A largely helical protein surface that mixes greasy side chains with polar and charged ones poses a double problem: a binder must cover the nonpolar atoms without stranding polar groups away from water. Here that surface belongs to a bacterial transcriptional regulator, and the binder is a 119-residue nanobody. All structures and binding changes below are computed, not measured.

Target sequence: MSVSKNSGACPISILMSLLSGPWTMYILWVLCNSGPTRFVALKHLVDGISTKVLTERLRMLEAAEIIYRQYEPTVPPQVTYGLTERGKELIGILHQLNVLAERWYGSEQREEGMGNGEEAREQGGRGAEEQRAGDKR

Starting nanobody: QLQLVESGGGLVQPGGSLRLSCEASGFNVSDYGMGWYRQAPGKQRELVAFIYIGGGINYADSVKGRFTISRDNAKNTVYLQMNSLRPEDTAIYYCAAGKLRGPFLSLYWGKGTPVTVSS

Residues are numbered sequentially along each chain, not by an antibody scheme. Each trial makes two replacements in the parent sequence, meaning the best design so far, so each outcome belongs to the pair.

Up, down or flat: where does predicted binding go with L105F and L107F? Down. Both replacements put rigid aromatic rings in place of leucines in CDR3, the nanobody's third binding loop. Neither the parent sequence nor the variant can be placed reliably on the target, so contacts cannot explain the loss.

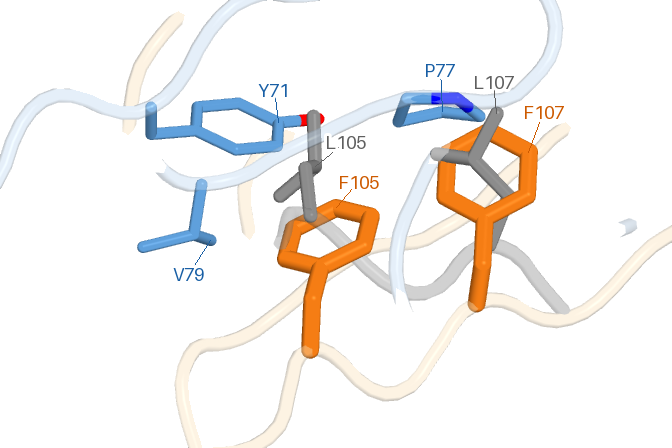
L105F and L107F near target Tyr71, Pro77 and Val79, with the old binder laid onto the new pose, old side chains gray, new ones orange and target residues blue. Throughout, dashed lines are the polar contacts of just the one model drawn; the text follows the consensus of the predictions, so the two can differ.

Is a colleague right to think that G56A with L105Y binds more poorly than the parent sequence? Yes, according to the prediction. CDR2, the second binding loop, gains a methyl group, and CDR3 trades a leucine for a phenol ring. The binding geometry remains uncertain, and the pair is dropped.

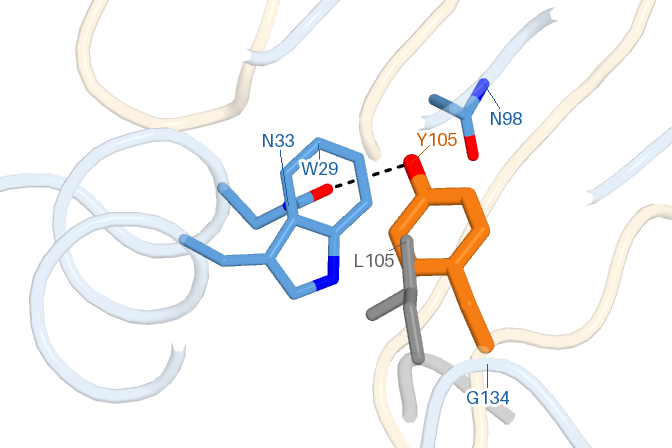
L105Y with target Trp29, Asn33 and Asn98.

Does the variant with G54D and L100K hold the target more tightly? Seemingly not; its predicted grip loosens. A flexible CDR2 glycine becomes an acid, and a nonpolar CDR3 leucine becomes a positively charged lysine. Without a dependable model of the complex, neither charge can be assigned a partner.

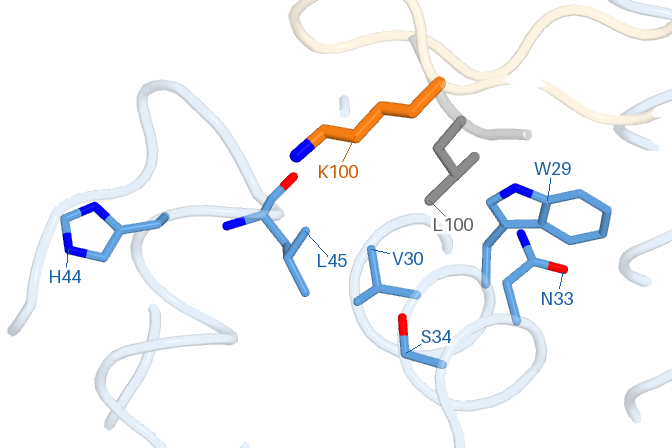
L100K with target Trp29, Val30 and Asn33.

Would L100V with L107I count as affinity maturation? No, the pair erodes predicted affinity. Both CDR3 side chains stay nonpolar but now branch next to the backbone, and valine is a carbon shorter. Shape or reach may matter, though there are no trustworthy contacts to confirm it.

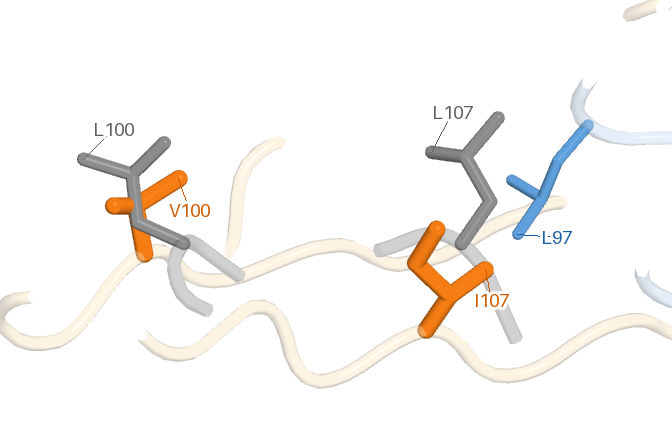
L100V and L107I near target Leu97, with the old binder laid onto the new pose.

Do G55Y and L105I send modelled binding up, send it down or leave it flat? Down. A large ring replaces a CDR2 glycine, and a CDR3 leucine becomes its isomer. The nanobody still finds no convincing placement, so the cause is unclear and the starting design remains the parent sequence.

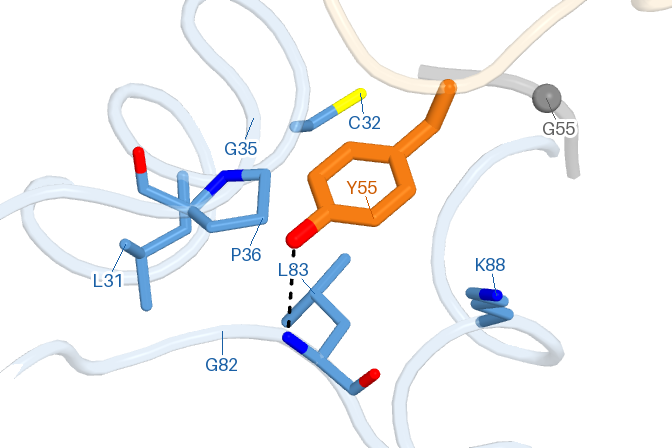
G55Y with target Leu31, Cys32, Leu83 and Lys88.

My colleague expects G56L with S106R to weaken binding; is that so? No, predicted binding is far stronger, and the nanobody now takes up a well-defined position. In CDR2, the new Leu56 rests against target Lys88, whose long hydrocarbon stem can offer a nonpolar surface despite its charged tip. In CDR3, Arg106 only grazes target Glu102.

Added packing at position 56 is a plausible explanation, but attraction between the arginine and the acid may also help. Both replacements are carried forward.

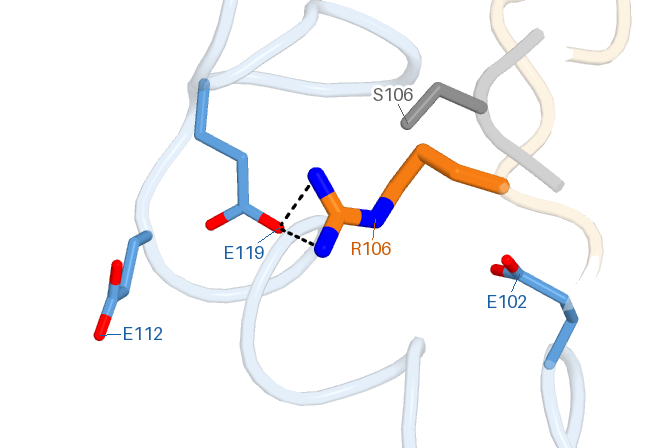
S106R with target Glu102, Glu112 and Glu119.

Do F50L and G102N tighten the nanobody's hold? Seemingly not; the computed hold is far looser. In the parent sequence, Phe50 of CDR2 lies against target His95, while Gly102 of CDR3 just brushes target Tyr26. The variant has no reliable placement. Leucine may be a poor substitute for a flat ring beside histidine, or asparagine may restrict a bend that glycine allows.

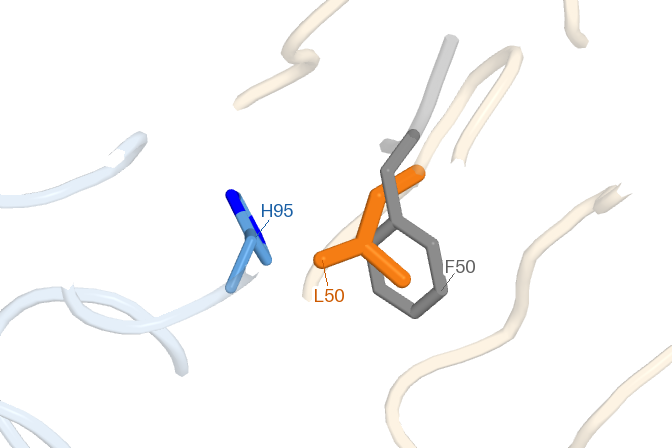
F50L with target His95.

Would Y52L with F104R mature affinity? No, predicted affinity falls steeply. Tyr52 in CDR2 nestles against target Cys32, Ile91 and His95 and also hydrogen-bonds to that histidine. Phe104 in CDR3 covers target Asn98 and Glu102. After the replacements, the complex is no longer well defined. Leucine supplies neither the ring nor the hydroxyl of tyrosine, which could explain the loss, although the arginine may share the blame.

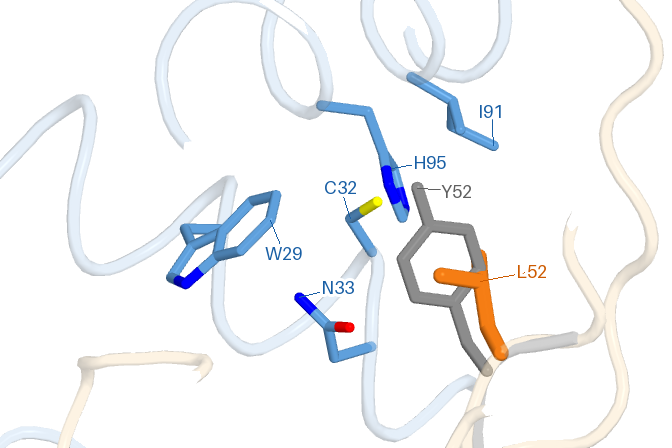
Y52L with target Cys32, Ile91 and His95.

Up, down or flat: what is the prediction for L100R with F104P? Far down, with no dependable binding geometry left. Leu100 in CDR3 sits against target Trp29 and Val30, a nonpolar patch where an arginine's charge is probably costly to bury. Proline removes the binder ring that meets target Asn98 and Glu102, and it also constrains the loop's backbone.

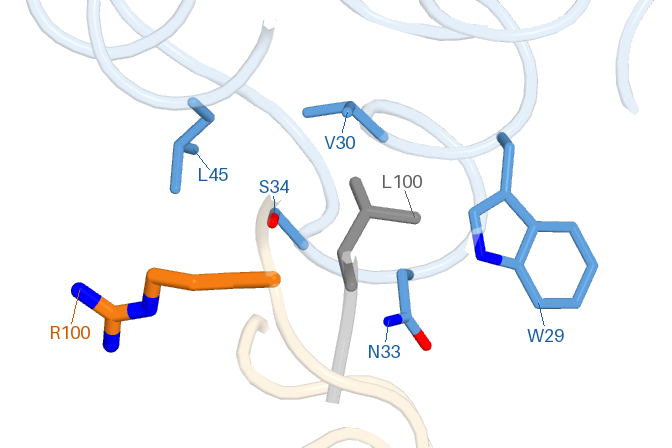
L100R with target Trp29, Val30 and Asn33.

Is it true, as my colleague suspects, that I53N with G102R binds more poorly? Yes, predicted binding is weaker. Asn53 in CDR2 leans on target Asn33 just as isoleucine does. Arg102 goes well beyond glycine's light touch, lying against target Trp23 and Tyr26 and hydrogen-bonding to the backbone of target Asp47.

Next door, however, binder Pro103 loses both its packing against target Tyr26 and its backbone hydrogen bond to target Trp29. The new contacts may be worth less than the ones that disappear.

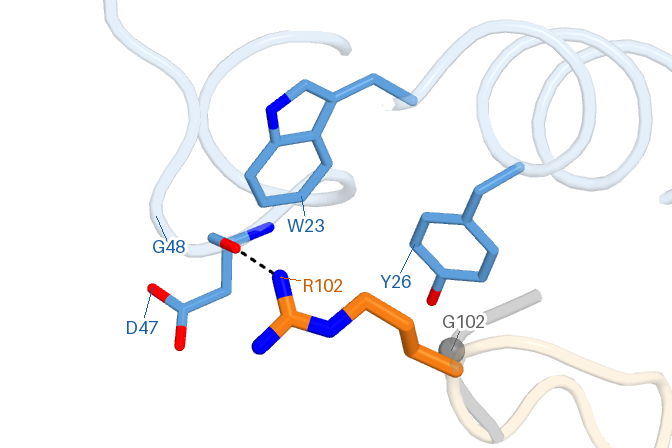
G102R with target Trp23, Tyr26 and Asp47.

Does the variant with L56D and F104V grip more tightly? Seemingly not; its predicted grip stays similar. Asp56 keeps the packing against target Lys88, adds a salt bridge to it and reaches target Ile91. The smaller Val104 only skims target Asn98 and Glu102, which phenylalanine covers.

The nanobody also shifts. Its Tyr52 gains contact with target Asn33 and its Asn58 with target Ile91, while its Tyr37 leaves target Val99 and its Ile53 leaves target Asn33. Gains and losses appear to cancel, and the parent sequence is kept.

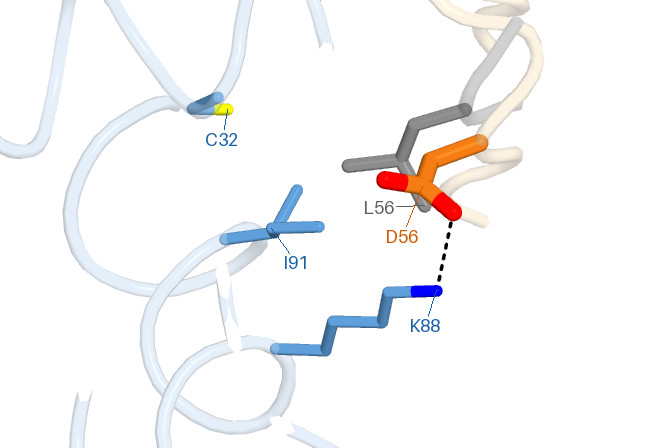
L56D with target Cys32, Lys88 and Ile91.

Is L100G with Y108Q an affinity-maturing change? No, it erodes modelled affinity severely. Glycine gives up the contact of Leu100 with target Trp29 and Val30. Further along CDR3, Tyr108 has only a glancing contact with target Asn116, and glutamine finds no lasting partner. The nanobody shifts, and its Pro103 again loses its hold on target Tyr26 and Trp29. The missing leucine seems the likelier cause, since it has more contact to lose.

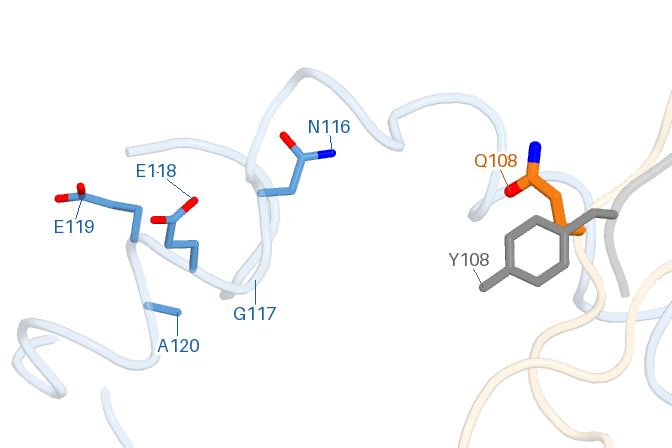
Y108Q with the target stretch from Asn116 to Ala120.

Does predicted binding go up, go down or stay flat with I53H and F104Y? Up. Where Ile53 rests against target Asn33, His53 makes a backbone-to-backbone hydrogen bond with it. Tyr104 exchanges phenylalanine's packing against target Asn98 and Glu102 for a hydrogen bond to that glutamate, a natural partner for a hydroxyl.

As the nanobody shifts, its Tyr52 gains contact with target Asn33 and its Leu56 with target Cys32 and Ile91, although framework Gln44 loses a hydrogen bond to target Arg103. The benefit may come from closer seating of CDR2 as well as from the new bonds. Both replacements join the parent sequence.

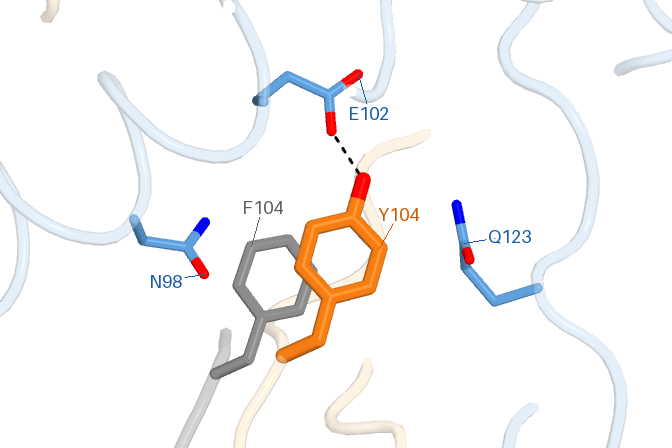
F104Y with target Asn98, Glu102 and Gln123.

Would you agree with my colleague that L56G with N58G weakens binding? Yes, and the predicted loss is large. Leu56 fits against target Cys32, Lys88 and Ile91, and its CDR2 neighbour Asn58 also meets Ile91. The glycines make only faint contact, Gly56 with target Ile91 and Gly58 with target His95, and the nanobody docks differently. Lost packing and a floppier loop could both contribute.

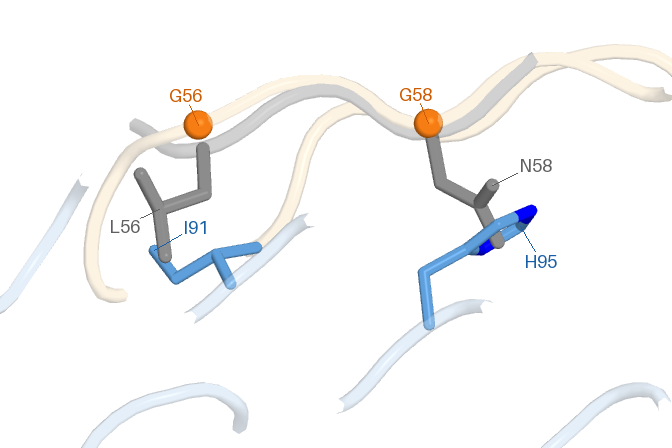
L56G and N58G near target Ile91 and His95, with the old binder laid onto the new pose.

Is the target held more tightly with Y52L and N58K? Seemingly not; the modelled grip loosens greatly, and no reliable placement survives. In the parent sequence, Tyr52 touches target Trp29, Cys32, Asn33, Ile91 and His95, hydrogen-bonding to the last, while Asn58 lies against target Ile91. Lysine may be unwelcome beside that isoleucine. Still, Y52L fares badly with two different companions, which suggests that the tyrosine matters without proving it.

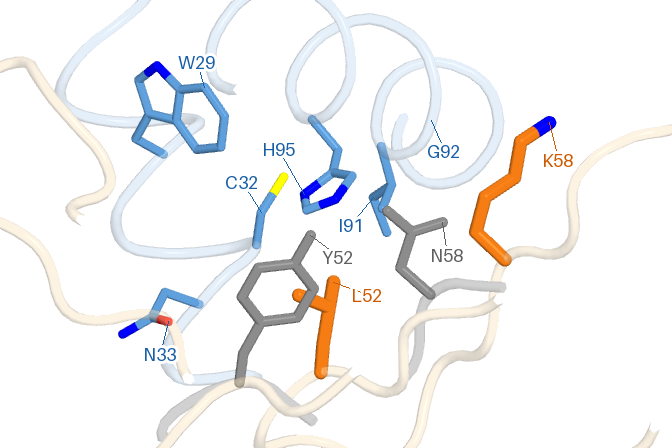
Y52L and N58K with target Trp29, Cys32, Asn33, Ile91 and His95.

Would L100F with L105F be considered affinity-maturing? No, predicted affinity drops sharply. Leu100 lies against target Trp29, Val30 and Asn33. Leu105 meets the same tryptophan, and its backbone hydrogen-bonds to target Asn98. With two phenylalanines, the binding geometry becomes uncertain. Both positions remain nonpolar, so the rings may simply be too bulky or rigid to fit around the tryptophan.

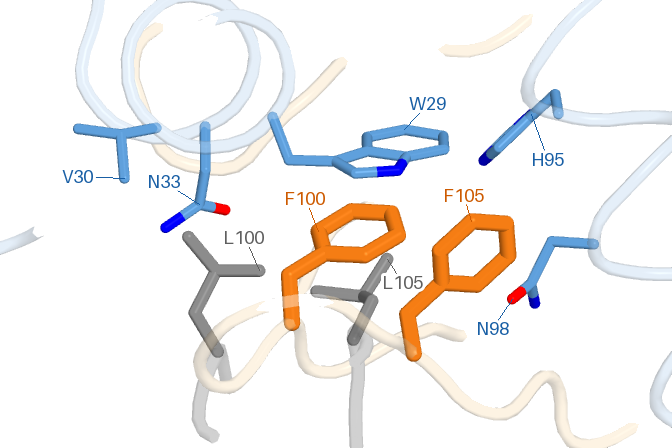
L100F and L105F with target Trp29, Val30, Asn33 and Asn98.

The best design overall carries I53H, G56L, F104Y and S106R, and it is predicted to bind far better than the starting nanobody.

Its sequence: QLQLVESGGGLVQPGGSLRLSCEASGFNVSDYGMGWYRQAPGKQRELVAFIYHGGLINYADSVKGRFTISRDNAKNTVYLQMNSLRPEDTAIYYCAAGKLRGPYLRLYWGKGTPVTVSS

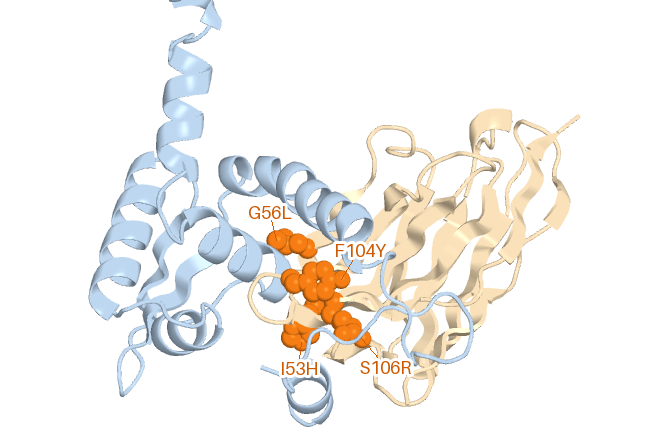
The whole final complex, with the target pale blue, the binder pale orange and the side chains that differ from the start as orange spheres.

The predictions favor a binder that fits its CDR2 against target Cys32, Asn33, Lys88, Ile91 and His95. That means keeping aromatic Phe50 and Tyr52, retaining Asn58, and giving position 56 a side chain long enough to reach the target's lysine. Leucine serves there, and aspartate appears tolerated in the one pairing tried. Binder His53 and Gly54 bond to target Asn33 backbone to backbone, while framework Tyr37 and Leu47 help surround target His95.

In CDR3, the predictions favor leucines at 100 and 105 against target Trp29, a glycine at 102 beside an undisturbed Pro103, and a tyrosine at 104 that can hydrogen-bond to target Glu102. Binder Arg106 belongs to the favored design, though its own contribution is unclear. Allowing for the fact that every replacement is tested in a pair, the predictions argue against removing the rings at binder positions 50 and 52, stripping 56 and 58 to glycine, making position 100 charged, smaller or aromatic, and adding contacts at the expense of those made by Pro103.